# Designing a nanobody against ThiS

A methionine stands between a proline and the short glutamine-glycine-glycine tail of the putative thiamine biosynthesis protein ThiS from Legionellaceae. It belongs to the site addressed here with a 122-residue nanobody. All structures and binding changes came from calculation, with no measurement to confirm them.

Target: MIIYINNQPLSLDSSCTLHEMLEQKNKSAAHIAIAINNQFIPKSMFCSTILQEGDRIDLITPMQGG

Starting nanobody: QVQLVESGGGSVQPGESLRLSCQASGRGFRPYYMAWYRQAPGKQRELVARIINGINTEYGDSAWGRFTISRDNTRNTVYLQMTSLNVEDTAVYYCNGVFMDLDDEDDIEQYWGRGTQVTVSS

Numbering is sequential along each chain, rather than by an antibody scheme. Each step made replacements in the reference, the best nanobody so far, and was compared with it. Initially, the binding loop CDR1 lay against target residues I60 to M63, CDR2 sat near target D58, and CDR3 covered target H31 and F40.

## Step 1: Y32F

Y32F in CDR1 left predicted binding about the same and was not kept. The tyrosine had hydrogen-bonded to the backbone of target H31 while nestling among target H31, I32, A33, I60, T61 and P62. Phenylalanine lost the bond but kept the packing, suggesting that the ring mattered more than its hydroxyl.

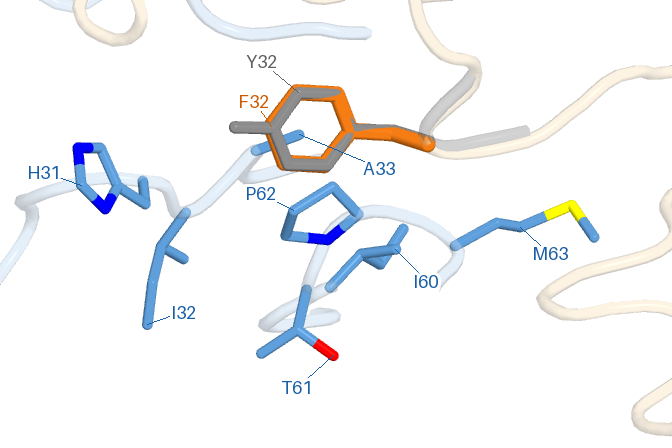
Y32F is shown with target H31 to A33 and I60 to M63, with the old side chain gray, the new one orange and target residues blue. In every panel, a dashed line is a polar contact in that particular model; the text counts only contacts that most of the models share.

## Step 2: P31M, M100N, E105Y

With P31M in CDR1 and M100N and E105Y in CDR3, the design scored level with the reference, which stayed. Binder M31 kept the backbone hydrogen bond to target M63 but lost proline's packing there. N100 gave up methionine's contacts with target H31 and P62, while Y105 touched that histidine as glutamate had. New packing of binder I108 on target A33 may have offset the losses.

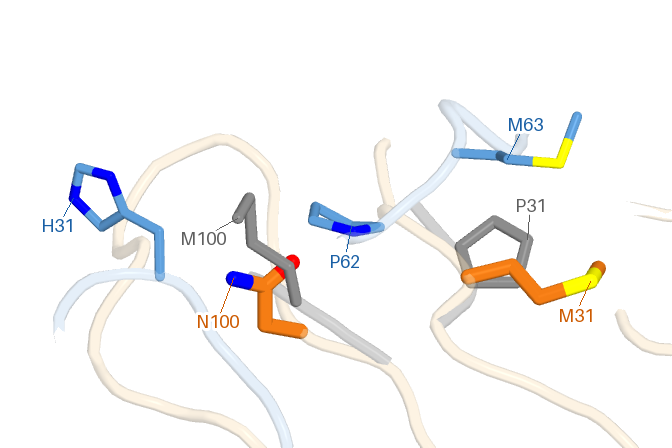
P31M and M100N are shown with target H31, P62 and M63.

## Step 3: R50S, I108D

Predicted binding was weaker with R50S in CDR2 and I108D in CDR3, and the pair was dropped. Binder R50 had formed a salt bridge with target D58, and binder I108 had rested against target H31 and F40. The variant could not be placed reliably. Removing the positive charge or putting a carboxylate on an aromatic surface could each have been responsible.

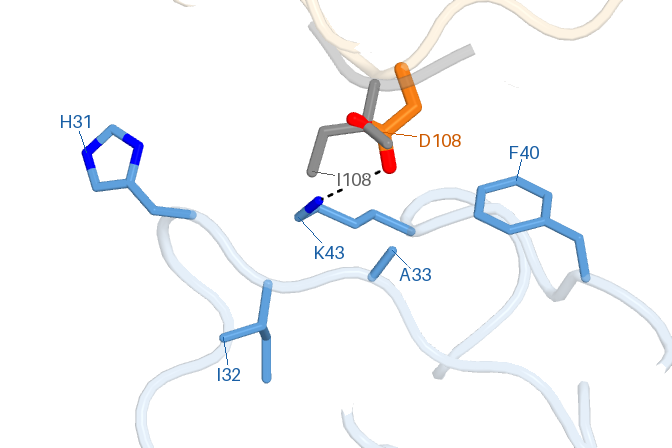
I108D is shown with target H31, I32, A33, F40 and K43.

## Step 4: P31S, Y32F, Q110E

The combination of P31S, Y32F and, in CDR3, Q110E was predicted to bind more tightly and became the reference. Binder S31 retained the backbone bond to target M63, F32 kept the ring contacts, and E110 lay on target F40 as glutamine had. Elsewhere, binder R50 gained a hydrogen bond to the backbone of target N38, and binder N73 reached target M63. Y32F alone had been neutral, but the gain could not be assigned to any one replacement.

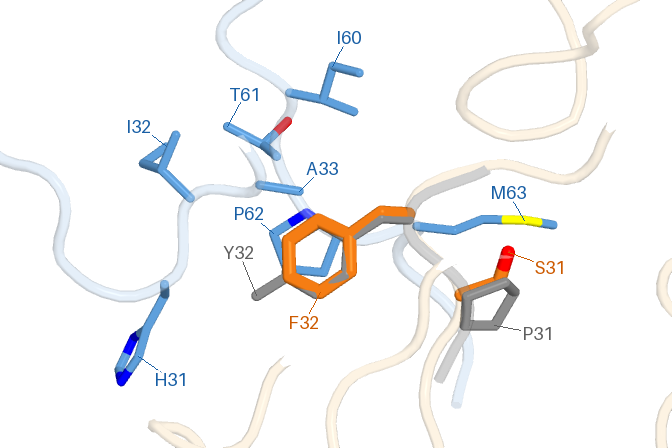
Y32F and P31S are shown with target H31 to A33 and I60 to M63.

## Step 5: L102W

L102W in CDR3 was strongly disfavored by the calculation and was discarded. The leucine had no lasting target contact, and the variant had no dependable pose, so contacts did not explain the loss. The bulky indole may have disturbed the loop.

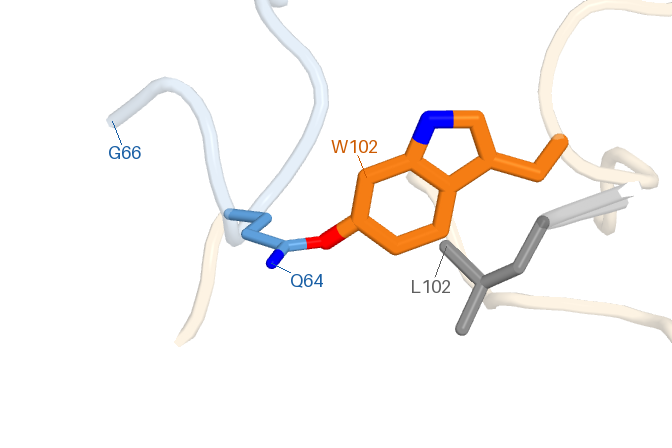
L102W is shown with target Q64 and G66.

## Step 6: Y33M, R50D

Y33M in CDR1 together with R50D scored below the reference and was not retained. Binder Y33 had packed against target I60, which methionine only grazed. Aspartate lost arginine's salt bridge to target D58 and its hydrogen bonds to target N38. Binder framework residues Y37 and L47 also lost hold of N38, although binder E58 gained a bond to it. As in step 3, the result was consistent with this acidic spot preferring a positive partner.

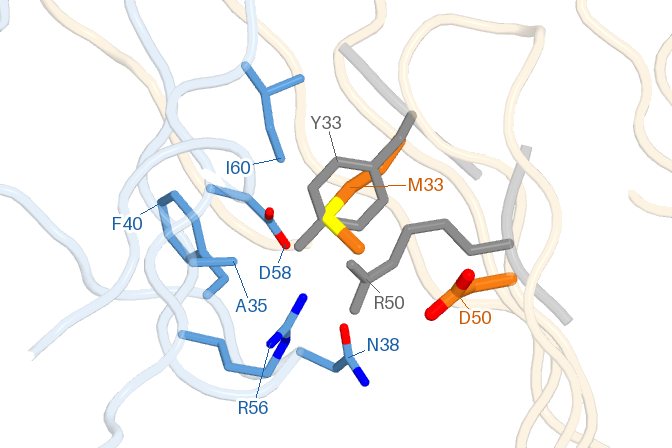
R50D and Y33M are shown with target A35, N38, F40, R56, D58 and I60.

## Step 7: F32D, V98L

Predicted binding became far weaker with F32D and the CDR3 replacement V98L, so neither was kept. Binder F32 had filled the largely nonpolar patch around target I32, A33 and I60, and binder V98 had touched target F40. No trustworthy pose emerged. Burying a charge in place of the ring was a likely cost, though leucine may also have fitted poorly.

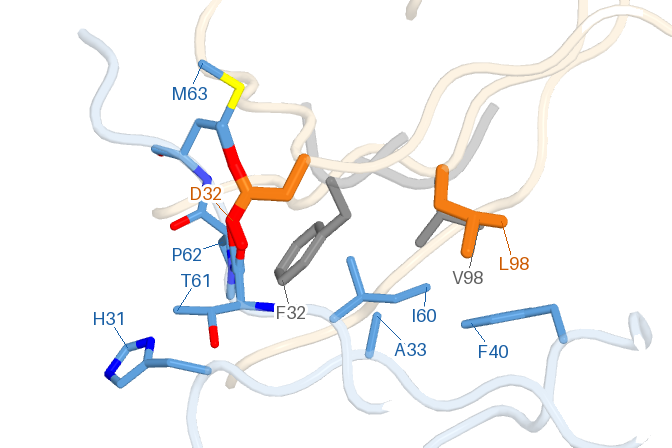
F32D and V98L are shown with target H31, A33, F40 and I60 to M63.

## Step 8: M34E

M34E in CDR1 was favored by the calculation and gave a new reference. Neither side chain made steady contact with the target. However, binder R30 gained a hydrogen bond to the backbone of target M63, and binder N53 to that of target T61. The effect therefore seemed indirect, perhaps a shift in the loops. Because this position usually faces a nanobody's core, a charge there could carry a folding cost.

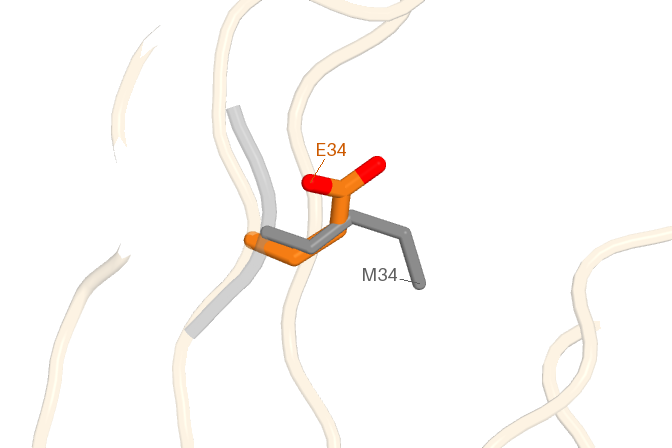
M34E is shown, with no target residue close enough to be drawn.

## Step 9: E58Q, E105L

Pairing E58Q in CDR2 with E105L made no clear difference to predicted binding, and the reference stood. Glutamine removed a negative charge close to target D58 but only brushed that residue and target N38. Leucine lost the hydrogen bond and packing that binder E105 had made with target H31. The effects may have cancelled, or both may have been small.

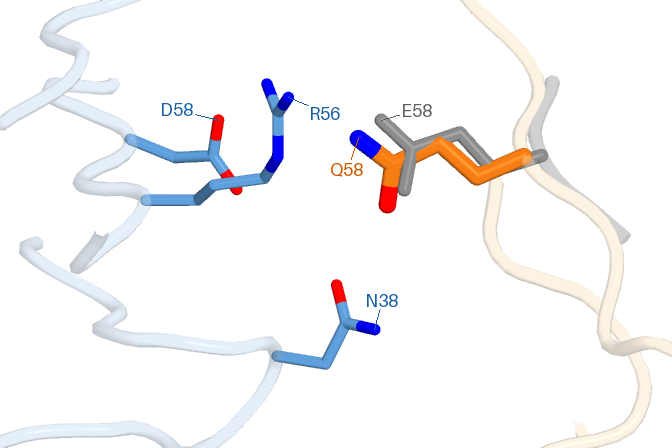
E58Q is shown with target N38, R56 and D58.

## Step 10: R30K, I52V, E110F

The variant carrying R30K in CDR1, I52V in CDR2 and E110F scored far below the reference and was set aside. Binder R30 had contacted target P62 and the M63 backbone, I52 had met target I60, and E110 had lain on target F40. Without a reliable pose, the loss could not be traced to the changed cation, the shorter branch or the added ring.

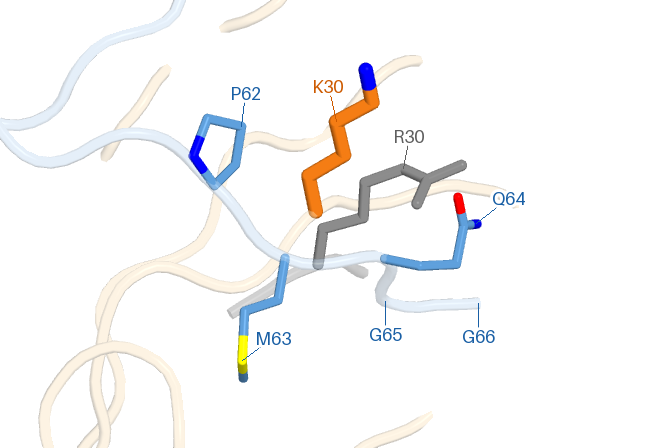
R30K is shown with target P62 to G66.

## Step 11: S31Y, D106E

Predicted binding was stronger with S31Y and the CDR3 replacement D106E, and both were carried forward. Tyrosine preserved the backbone bond to target M63 and extended serine's packing to target Q64 and G65. Binder F29 now formed backbone hydrogen bonds with target G65 and G66, whose lack of side chains permits close approach. Binder D106 had only skimmed target H31 and K43, whereas the longer glutamate hydrogen-bonded to the histidine. Together, these gains apparently outweighed the loss of binder R30's hydrogen bond to target M63 and of the packing there by binder R71 and N73.

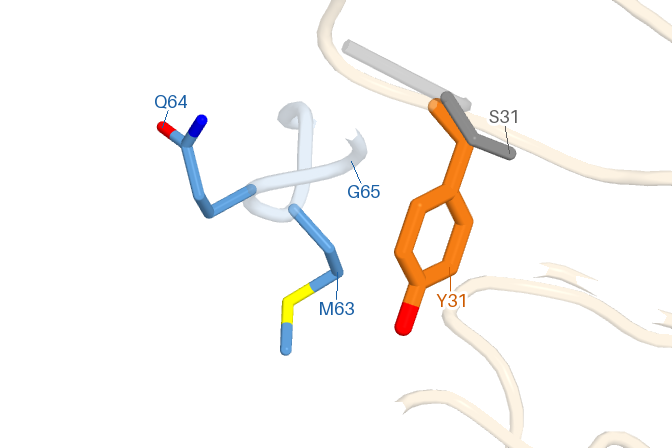
S31Y is shown with target M63, Q64 and G65.

## Step 12: Y31A, V98I

With Y31A and V98I, the nanobody was predicted to bind much more weakly, and the reference was unchanged. Alanine removed the ring lying along target M63 to G65, while isoleucine added bulk beside target F40. The pose was too uncertain to separate these effects.

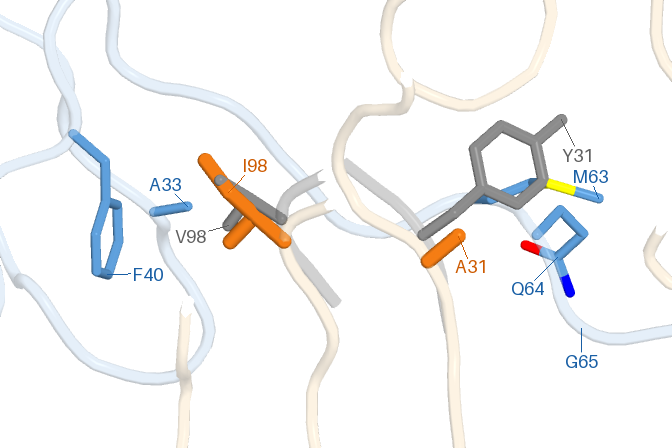
Y31A and V98I are shown with target A33, F40, M63, Q64 and G65.

## Step 13: F29Q, Y31L, E110N

The calculation heavily disfavored F29Q, Y31L and E110N together, and they were abandoned. The first two removed CDR1 rings lying against the target's tail, and the third shortened a side chain touching target F40. No credible complex was obtained. Flat rings may suit the exposed tail backbone better than an amide or a branched chain.

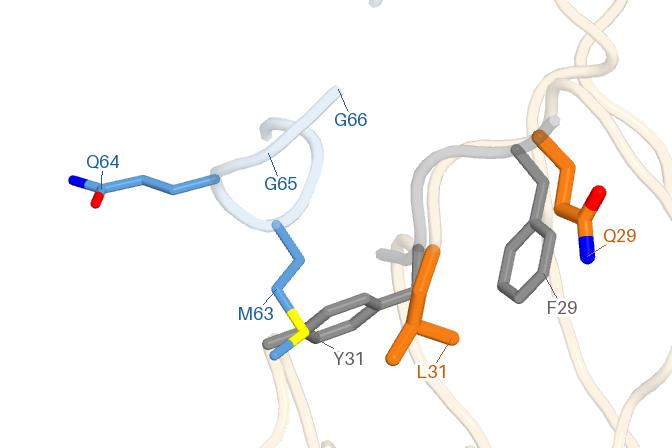
Y31L and F29Q are shown with target M63 to G66.

## Step 14: G28S, R30S

G28S and R30S in CDR1 scored about even with the reference and were not adopted. Like the glycine before it, binder S28 hardly reached target G66. Binder S30 reduced arginine's packing on target P62 and M63 to glancing contact, suggesting that the long cation was dispensable in this design.

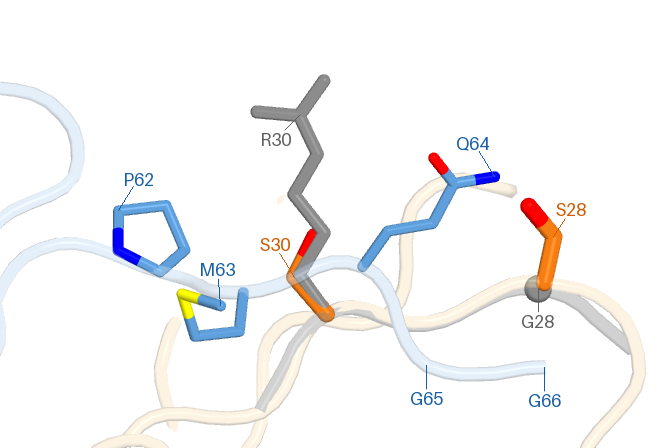
R30S and G28S are shown with target P62 to G66.

## Step 15: G28D, R30P, Y33V

Combining G28D, R30P and Y33V made predicted binding far weaker, and none was kept. The original residues had lain near target G66, against target P62 and M63, and on target I60, respectively. The new pose was unresolved. Since serines had been tolerated at binder positions 28 and 30, plausible causes were the added charge, proline's backbone constraint or the lost ring.

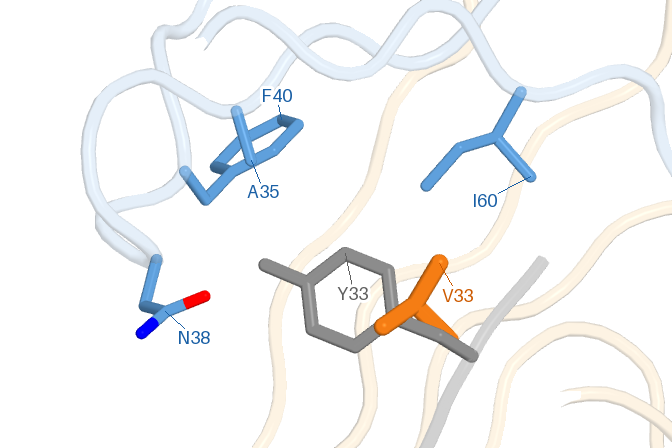
Y33V is shown with target A35, N38, F40 and I60, with the variant laid onto the earlier design's pose.

## Step 16: Y31K

Y31K scored far below the reference and was not taken up. Lysine kept the backbone bond and packing with target M63 but lost tyrosine's contacts with target Q64 and G65. Binder F29 also lost its backbone bonds to the terminal glycines. This single replacement suggested that the tyrosine helped hold the tail against CDR1.

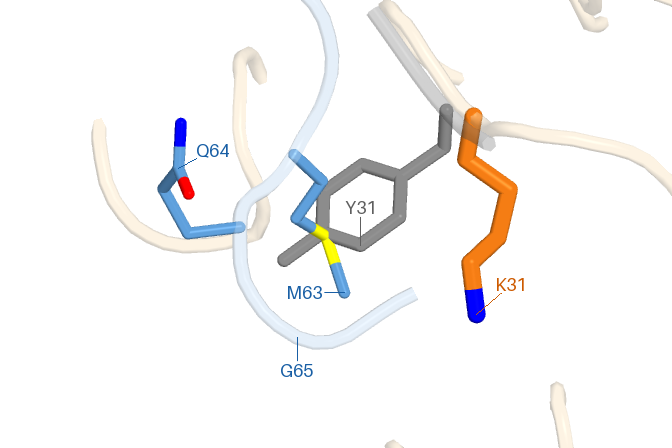
Y31K is shown with target M63, Q64 and G65.

## The resulting design

The best design came from step 11 and differed from the start by P31Y, Y32F, M34E, D106E and Q110E. Its predicted binding was far stronger than the starting nanobody's, and its modelled interface was moderately confident.

Final nanobody: QVQLVESGGGSVQPGESLRLSCQASGRGFRYFYEAWYRQAPGKQRELVARIINGINTEYGDSAWGRFTISRDNTRNTVYLQMTSLNVEDTAVYYCNGVFMDLDDEEDIEEYWGRGTQVTVSS

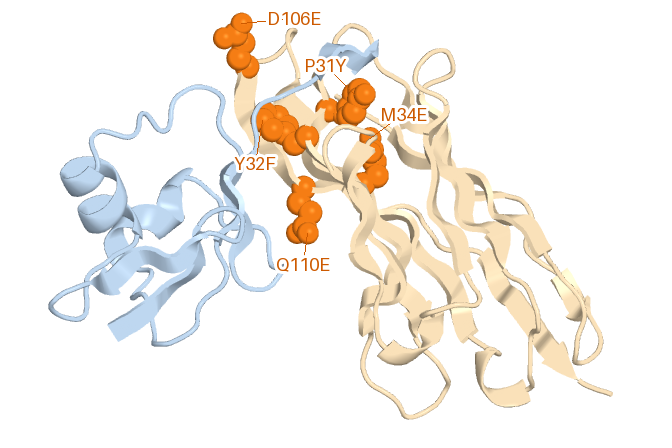
The whole final complex is shown with the target pale blue, the binder pale orange and side chains that differ from the start as orange spheres.

## What this target wants from a binder

The predictions favored an aromatic CDR1. Tyrosine at binder position 31 lay along target M63 to G65, F29 paired with the terminal glycines, and phenylalanine or tyrosine at 32 filled the patch between target H31 and P62. Glutamate at binder position 34 helped, apparently indirectly.

The favored design also placed binder R50 against target D58 and N38, Y33 and I52 on target I60, V98 and I108 on target F40, and E106 beside target H31. These preferences were less certain, because those positions changed only in combinations.

The clearest replacements to avoid were lysine at binder position 31 and tryptophan at 102. Combinations that put aspartate at 32 or 108, removed R50, enlarged V98 or replaced the ring at 29 or 33 were also disfavored by the calculation.